Computed effects of substitutions in a nanobody directed at an ArsR-family transcriptional regulator from Pantoea

The target was a transcriptional regulator of the ArsR family from Pantoea, and the chain modelled may be only one domain of it: MTTFANNSRLLAQCLRILGHPDRLHIAFTLSQHPATVAELEATTRIAQPYLSQHLASLRKAQLLVATRTARSVTYRLSSGLPENLISALLLADQ
The binder was a nanobody of 114 residues, and its starting sequence was: QVQLVETGGGLVQPGGSLRLSCTASGFTSDYYARTWYRQAPGKQRELVAVIFVSSGNTNYTDSVRGRFTISRDNTKNMVYLQMNSLKPEDTAVYYCNVYRSESWGQGTQVTVSS

Backbone model:
């Protein structure tokens, strides 16, 4: 009961936030490896301030985690449901 | 520069098993997703299995779910694909991959025939 109901609610939230081409591109990129903002800008070609706005939305939705390393911030895909969702999308799109 | 070497392929009968190995050299990283792809003659390369190294989460294409198992030895930077209950439609060249998916090894041939 609880696992199914929690997954449906969280999945709907994740899908709502990922329902943007740029945020989906960021999530796919982070499923490959952690990245800094500079690396994400180079890979996705999403310019500021939009990249930072998308990262904030994704972080608020707990789809990604930020970790401070020295003088930079590195983002990665959150474990659990976000990884499961992104891998399911990759597998379905083939 | 990352170099990927796939081993463990071969000729087996339907219902047989094989274990593929992927060795990576040129760097180590515990943060990359690791994958196995396969390509049958005349077909597009398809994603077969993925493992997220930080969480250990895995996923599989439907045609292999329950038969194939991807795993990783983080201490050796190695990835494996255990293939059980093999079918003729599993015949393909199998490739492992890591971050930046544009670099590929030679692959390892798996042939399942009666």
């Amino acid at each position: 009961m609880t696992t199914f109901a929690n997954n449906s609610r969280l999945l709907a939230q994740c899908l709502r936030i990922l329902g943007h081409p740029d945020r989906l591109h960021i999530a796919f990129t982070l499923s490959q490896h952690p990245a800094t903002v500079a690396e994400l800008e180079a890979t996705t070609r999403i310019a500021q301030p939009y990249l930072s706005q998308h990262l904030a939305s994704l972080r608020k939705a707990q789809l990604l985690v930020a970790t401070r390393t020295a003088r930079s911030v590195t983002y990665r895909l959150s474990s659990g449901l976000p990884e499961n969702l992104i891998s399911a999308l990759l597998l379905a799109d083939q | 520069q990352v170099q990927l070497v796939e081993t463990g392929g071969g000729l087996v009968q339907p219902g047989g098993s094989l274990r593929l190995s992927c060795t990576a050299s040129g760097f180590t990283s515990d943060y990359y997703a690791r994958t196995w792809y396969r390509q049958a003659p005349g077909k597009q390369r398809e994603l077969v299995a993925v493992i997220f190294v930080s969480s250990g989460n895995t996923n599989y294409t439907d045609s292999v779910r329950g038969r194939f198992t991807i795993s990783r030895d983080n201490t050796k930077n190695m990835v494996y694909l255990q293939m059980n209950s093999l079918k003729p439609e599993d015949t393909a060249v199998y490739y492992c991959n890591v971050y930046r998916s544009e670099s590929w090894g030679q692959g390892t041939q798996v042939t399942v025939s009666s």

Residues were numbered sequentially along each chain as shown, not by an antibody numbering scheme. ArsR-family proteins are typically DNA-binding repressors, many of which respond to metal ions. Every structure and every binding outcome described here was computed; none was measured.

The site combined several kinds of surface. Target helices supplied Ser31, Gln32, Glu83, Asn84, Ser87, Ala88, Leu90 and Leu91, strands supplied Arg76 and Leu77, and loops supplied His33, Pro34, Ser79, Gly80 and Gln94. In the starting model, CDR1 of the binder placed Tyr31 against the target's Pro34 and Tyr32 against its His33. In CDR2, Phe52 lay against the target's Glu83 and Ser87, Ser55 and Asn57 each hydrogen-bonded to Glu83, and Asn59 hydrogen-bonded to Ser87 while also touching Leu91. Tyr99 of CDR3 rested on the target's His33. From the framework, Leu47 covered the target's Leu90 and Leu91, and its backbone hydrogen-bonded to Gln94. Each trial below was compared with the current lead, which at the outset was the starting design.

The first trial combined two CDR2 substitutions, F52L/N57H. The binder bearing F52L/N57H was predicted to engage the target less tightly than the current lead did, so the lead was unchanged. In the lead, Phe52 lay against the target's Glu83 and Ser87, and Asn57 hydrogen-bonded to Glu83. The variant could not be placed reliably, so its new contacts could not be read. Losing the aromatic ring at position 52 may have contributed, but the pair does not show which substitution mattered.

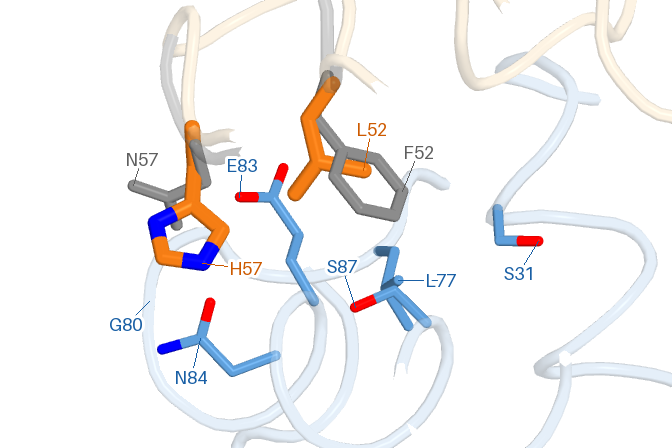
F52L/N57H in close-up, with the old side chains in gray, the new ones in orange and the target's residues, including Glu83 and Ser87, in blue; the variant is laid onto the earlier design's pose. Dashes in these pictures mark polar contacts in a single prediction; the text goes by what most predictions agree on, which may be fewer bonds.

The next trial paired N57T with N59L, also in CDR2. N57T/N59L was predicted to impair binding by a large margin, and the lead stood. Asn57 had hydrogen-bonded to the target's Glu83, and Asn59 had both hydrogen-bonded to Ser87 and touched Leu91. The model of the variant was again too uncertain to interpret. Leucine cannot make a side-chain hydrogen bond, which may explain part of the loss, though the two changes were not separated.

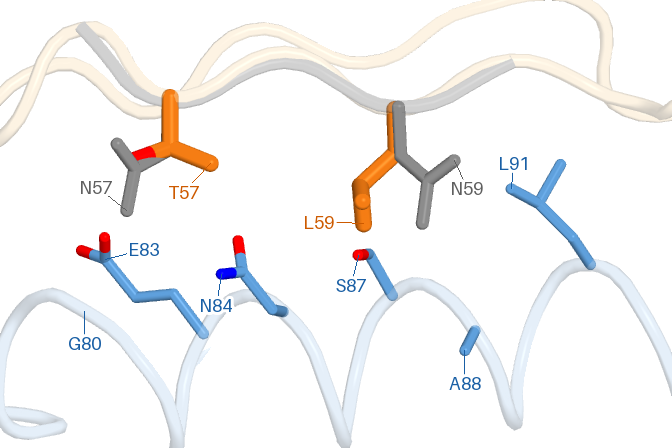
N57T/N59L in close-up, laid onto the earlier design's pose, with the target's Glu83, Ser87 and Leu91 among the residues drawn.

V50Y replaced a small aliphatic residue in CDR2 with a large aromatic one. V50Y within the binding region of the binder was predicted to disfavor binding strongly, and it was not carried forward. Val50 had only grazed the target's Ser87, and no dependable position was found for the tyrosine variant. The added bulk was perhaps more than this part of the interface could hold.

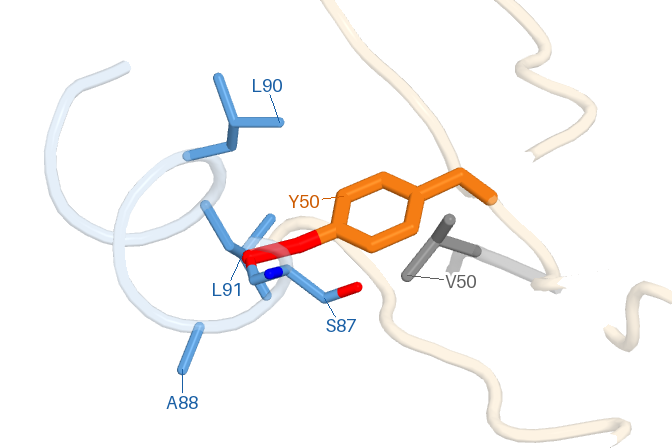
V50Y in close-up, with the target's Ser87, Ala88, Leu90 and Leu91 drawn.

N57D/Y99I changed CDR2 and CDR3 together. In the N57D/Y99I variant, the bond with the target was predicted to be much weaker than in the current lead, which was kept. Asn57 had hydrogen-bonded to the target's Glu83, and Tyr99 had rested on His33. The modelled pose was not trustworthy enough to show what replaced these contacts. An aspartate facing the acidic Glu83 would be expected to suffer charge repulsion, but the effect of Y99I cannot be set apart from it.

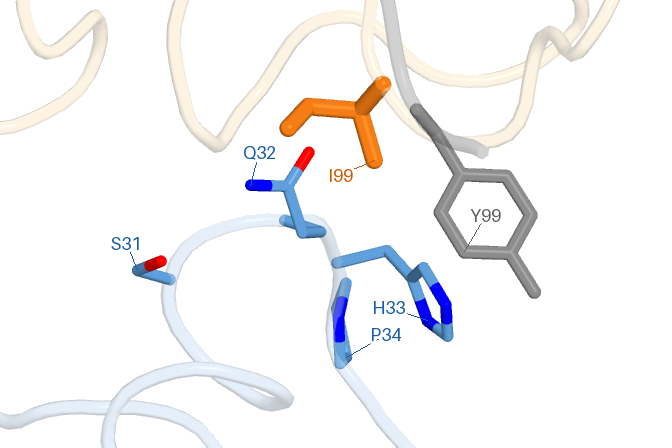
Y99I, from the N57D/Y99I variant, in close-up with the target's Ser31, Gln32, His33 and Pro34 drawn.

F52N tested position 52 on its own. For the F52N variant, the interface with the target was predicted to bind worse, and the lead stayed in place. Phe52 had covered the target's Glu83 and Ser87, whereas the asparagine variant had no well-defined pose. The likeliest reason is that a small polar side chain could not replace the surface of the phenyl ring.

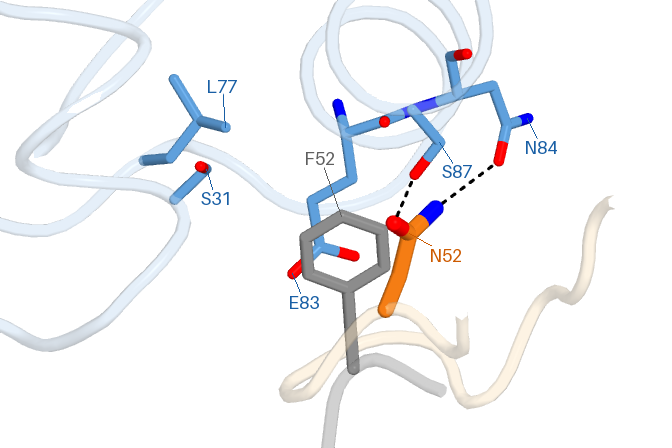
F52N in close-up, with the target's Ser31, Leu77, Glu83, Asn84 and Ser87 drawn.

Y31R placed a positive charge in CDR1. Modeling suggested that, upon Y31R, the binder retained roughly the same affinity for the target, and the lead was not replaced. Tyr31 had lain against the target's Pro34, while Arg31 kept no lasting contact. The contact with Pro34 therefore appeared to contribute little in this design.

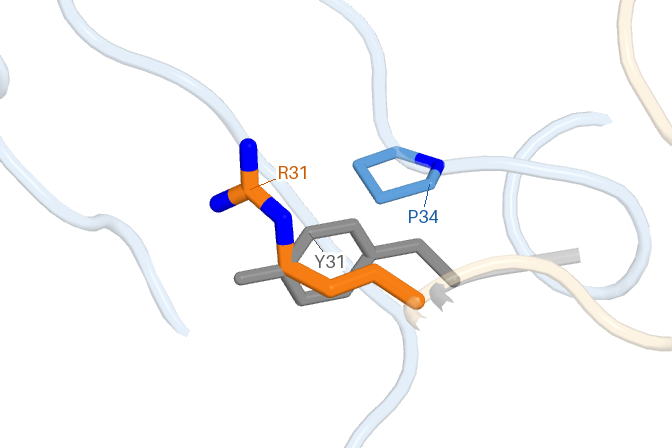
Y31R in close-up, with the target's Pro34 drawn.

Y31L put an aliphatic side chain at the same position. The binder bearing Y31L was predicted to engage the target about as tightly as the current lead did, and the lead was again retained. Leu31 still lay against the target's Pro34, as Tyr31 had. Seemingly, an aromatic ring was not required for that contact.

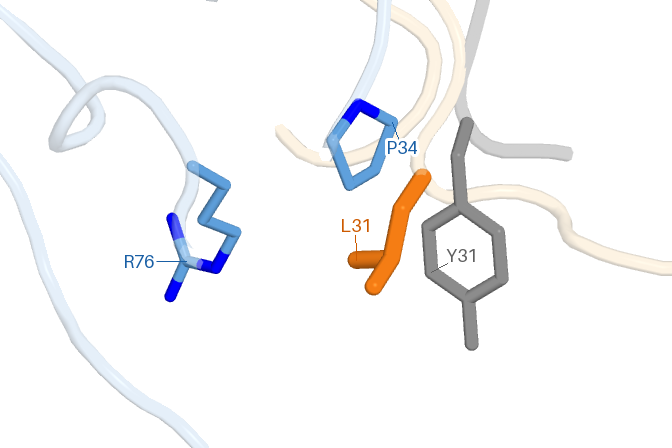
Y31L in close-up, with the target's Pro34 and Arg76 drawn.

Y99K exchanged an aromatic residue of CDR3 for a long, charged one. Y99K was predicted to improve binding, and this variant became the current lead. Both Tyr99 before the change and Lys99 after it rested on the target's His33. Because the listed contact was the same, the contacts do not explain the predicted gain.

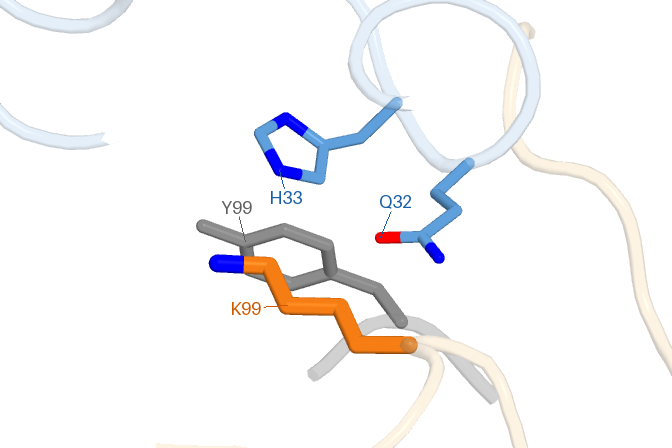
Y99K in close-up, with the target's Gln32 and His33 drawn.

Y31D was then tried in the lead carrying Lys99. Y31D within the binding region of the binder was predicted to disfavor binding, and the lead did not change. In this lead Tyr31 touched both Pro34 and Arg76 of the target; Asp31 kept Pro34 only. The smaller side chain's lost contact with Arg76 may have mattered here, although Y31R and Y31L had been tolerated in the earlier lead, where Tyr31 did not reach Arg76.

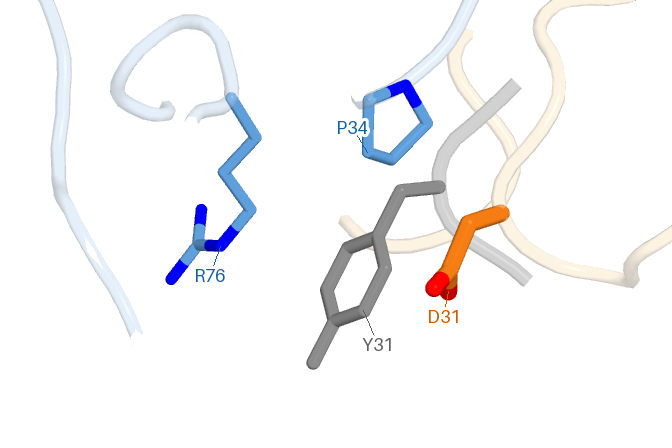
Y31D in close-up, with the target's Pro34 and Arg76 drawn.

D30S altered the neighboring CDR1 residue. In the D30S variant, the bond with the target was predicted to be weaker than in the current lead, so Asp30 was kept. Neither Asp30 nor Ser30 held a lasting contact with the target. The substitution removed a negative charge, but the contacts give no reason for the loss.

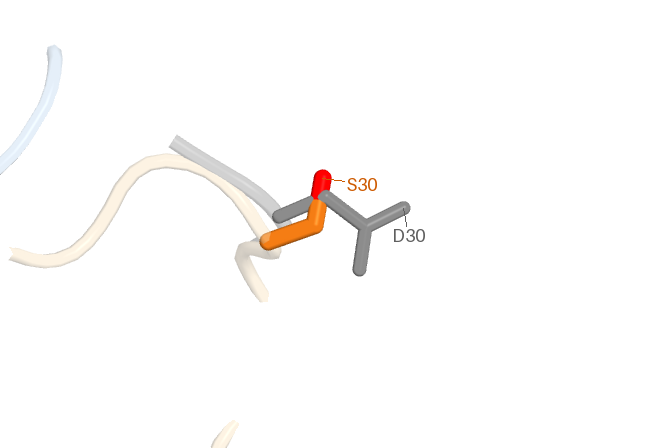
D30S in close-up; no target residue is close enough to be drawn.

F52Y added a single hydroxyl group to the aromatic ring in CDR2. For the F52Y variant, the interface with the target was predicted to bind far worse, and Phe52 was kept. In the lead, Phe52 lay against the target's Ser31, Glu83 and Ser87. No settled pose emerged for Tyr52. The extra polar group was possibly poorly accommodated at a site that had held a plain phenyl ring.

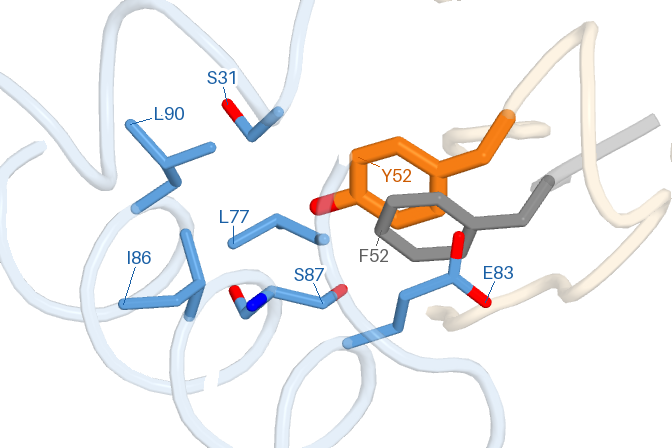
F52Y in close-up, with the target's Ser31, Leu77, Glu83 and Ser87 among the residues drawn.

Y31D/A33L brought back the aspartate together with a larger aliphatic residue in CDR1. Modeling suggested that, upon Y31D/A33L, the binder gained affinity for the target, and the pair was carried forward as the current lead. Asp31 again touched Pro34 but not Arg76. Leu33 kept the backbone hydrogen bond that Ala33 had shared with the target's Gln32 and added side-chain contact with that residue. Elsewhere, the binder's Leu47 gained contact with Leu90 and Lys99 with Gln32. Since Y31D alone had been predicted to weaken this same parent, A33L appeared to supply the benefit in the presence of Asp31, plausibly through its larger side chain. A33L was not tested alone.

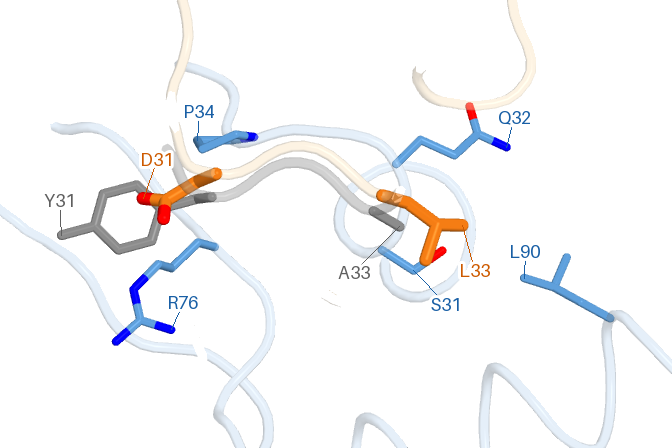
Y31D/A33L in close-up, with the target's Ser31, Gln32, Pro34, Arg76 and Leu90 drawn.

D31K reversed the charge at position 31. The binder bearing D31K was predicted to engage the target about as tightly as the current lead did, and Asp31 stayed. Asp31 had touched the target's Pro34, while Lys31 made only marginal contact with Gln32 and His33. The binder's Arg100 also lost its contact with Leu90. Position 31 thus again seemed tolerant, even of opposite charge.

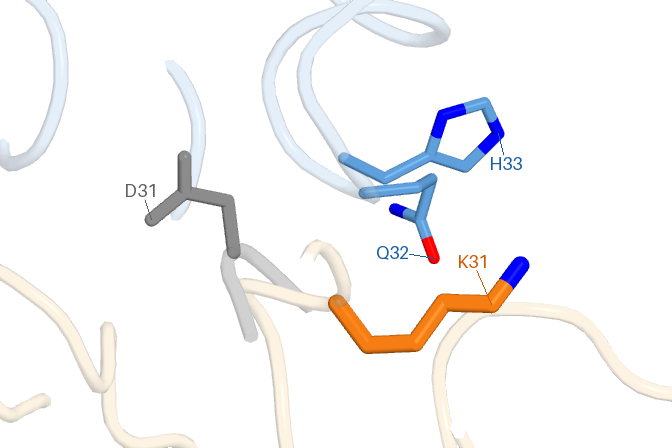
D31K in close-up, with the old binder laid onto the new pose and the target's Gln32 and His33 drawn.

L33V/K99Q modified CDR1 and CDR3 together. L33V/K99Q was predicted to make little or no difference to binding, and the lead was retained. Val33 still touched the target's Gln32 but lost the backbone hydrogen bond, and Gln99 kept His33 but not Gln32. The side chain of the binder's Tyr32 gained a hydrogen bond to the backbone of Leu30 and contacts with Pro34 and Arg76. Against this, Asp31 lost Pro34, Asn57 lost its packing against Glu83, and Asn59 lost that against Ser87. These gains and losses may have offset one another.

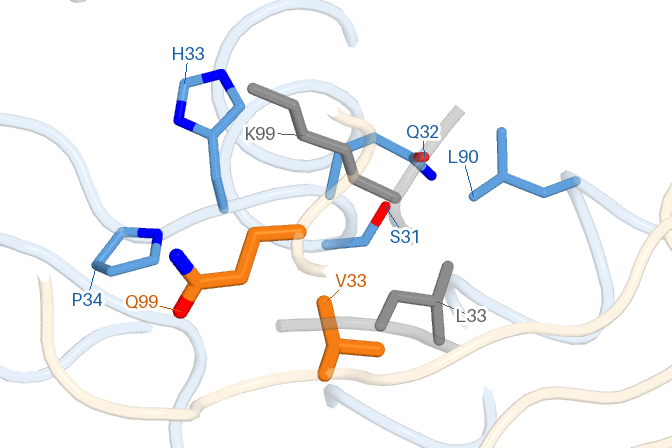
L33V/K99Q in close-up, with the target's Ser31, Gln32, His33, Pro34 and Leu90 drawn.

Y32L/S55K removed an aromatic residue from CDR1 and introduced a lysine into CDR2. Y32L/S55K within the binding region of the binder was predicted to disfavor binding strongly, and neither change was kept. Tyr32 had rested on the target's His33; Leu32 touched Gln32, His33 and Pro34 and shared a backbone hydrogen bond with Gln32. Ser55 had hydrogen-bonded to Glu83, whereas Lys55 lay against Ser79, leaving the binder's Ser54 to hydrogen-bond to Glu83. Asp31 lost Pro34, Leu33 lost its backbone hydrogen bond with Gln32, and Asn57 lost its packing against Glu83. This rearrangement of contacts may underlie the loss, but the two substitutions cannot be ranked.

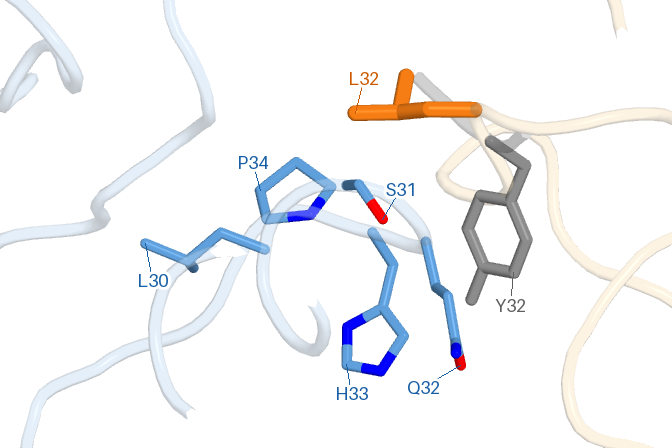
Y32L, from the Y32L/S55K variant, in close-up with the target's Leu30, Ser31, Gln32, His33 and Pro34 drawn.

V53G removed a side chain from CDR2. In the V53G variant, the bond with the target was predicted to be stronger than in the current lead, and V53G was carried forward. Neither Val53 nor Gly53 held a lasting contact with the target. Elsewhere, the binder's Asp31 gained a salt bridge with Arg76, while Asn57 lost its packing against Glu83 and Arg100 its contact with Leu90. The new salt bridge may have helped, but position 53 itself offers no direct explanation.

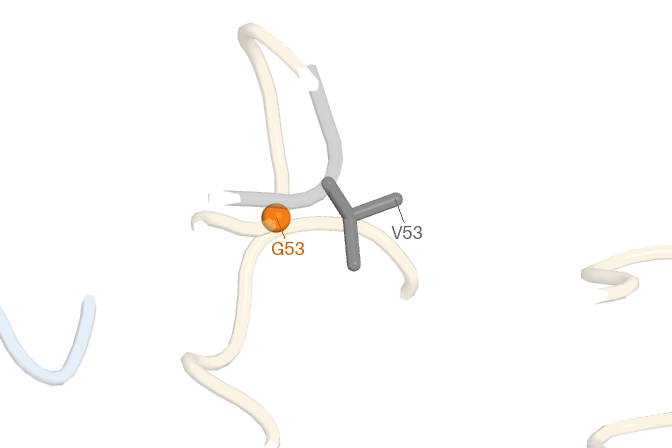
V53G in close-up; no target residue is close enough to be drawn.

N59D replaced an amide in CDR2 with an acid of similar size. For the N59D variant, the interface with the target was predicted to bind worse, and Asn59 was retained. Both residues hydrogen-bonded to the target's Ser87 and touched Ser87 and Leu91, so the listed contacts do not account for the difference. The added negative charge, in a region that includes the target's Glu83, is one possible cause.

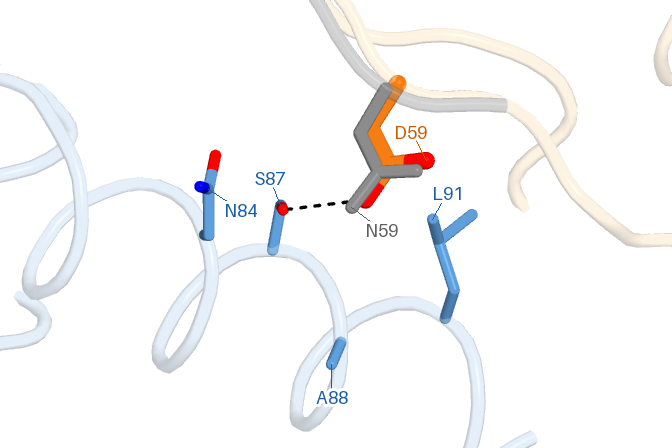
N59D in close-up, with the target's Asn84, Ser87, Ala88 and Leu91 drawn.

D31Y restored the original tyrosine in the lead carrying Gly53. Modeling suggested that, upon D31Y, the binder retained about the same affinity for the target, and the lead was unchanged. Asp31 had touched Pro34 and formed a salt bridge with Arg76; Tyr31 lay against both residues without the salt bridge. The binder's Phe52 also gained contact with Leu77. Aromatic contact had perhaps compensated for the lost charge pairing.

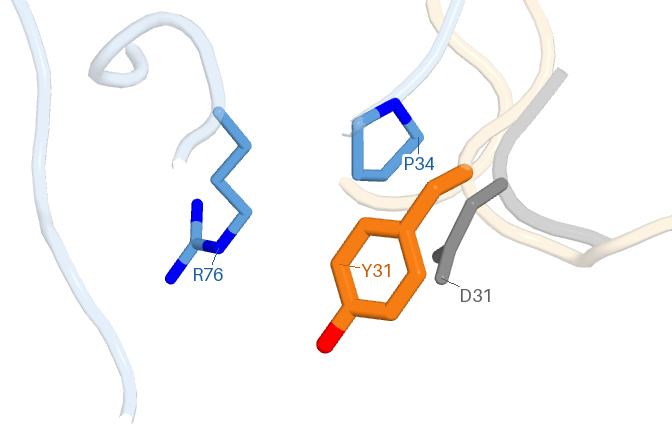
D31Y in close-up, with the target's Pro34 and Arg76 drawn.

The best design overall was therefore the lead established with V53G, which carried Y31D, A33L, V53G and Y99K and was predicted to bind far better than the starting design: QVQLVETGGGLVQPGGSLRLSCTASGFTSDDYLRTWYRQAPGKQRELVAVIFGSSGNTNYTDSVRGRFTISRDNTKNMVYLQMNSLKPEDTAVYYCNVKRSESWGQGTQVTVSS

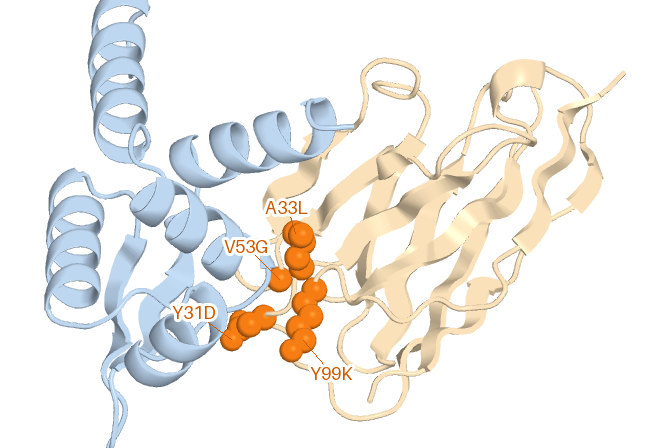
The whole final complex, with the target in pale blue, the binder in pale orange and the side chains that differ from the start shown as orange spheres.

Taken together, the predictions favor a binder that keeps phenylalanine at position 52, against the target's Ser31, Glu83 and Ser87. Asparagine and tyrosine were each disfavored there, and leucine fared poorly alongside N57H. Polar, uncharged residues suit the neighboring positions. Asn59 met Ser87 and Leu91, and aspartate was predicted to be worse. Asn57 and Ser55 hydrogen-bonded to Glu83, and their replacements lost out, although these were only ever tested in pairs. Val50 is best left small, since tyrosine was strongly disfavored.

In CDR1, leucine at position 33 is favored against the target's Gln32, at least alongside Asp31. Position 31 is tolerant: it can pair aspartate with Arg76 or place tyrosine against Pro34 and Arg76, but aspartate was predicted to cost affinity while alanine occupied position 33. Tyr32, facing His33, is prudently kept, though its only replacement was tested together with S55K. Asp30 and Gly53 are also favored, for reasons the contacts do not reveal. In CDR3, lysine at position 99 is preferred to tyrosine near His33 and Gln32; glutamine was tolerated together with L33V. Leu47, never varied, covered Leu90 and Leu91 and is sensibly retained. The main things to avoid are extra bulk at position 50, loss or modification of the phenyl ring at position 52, and added negative charge at position 59.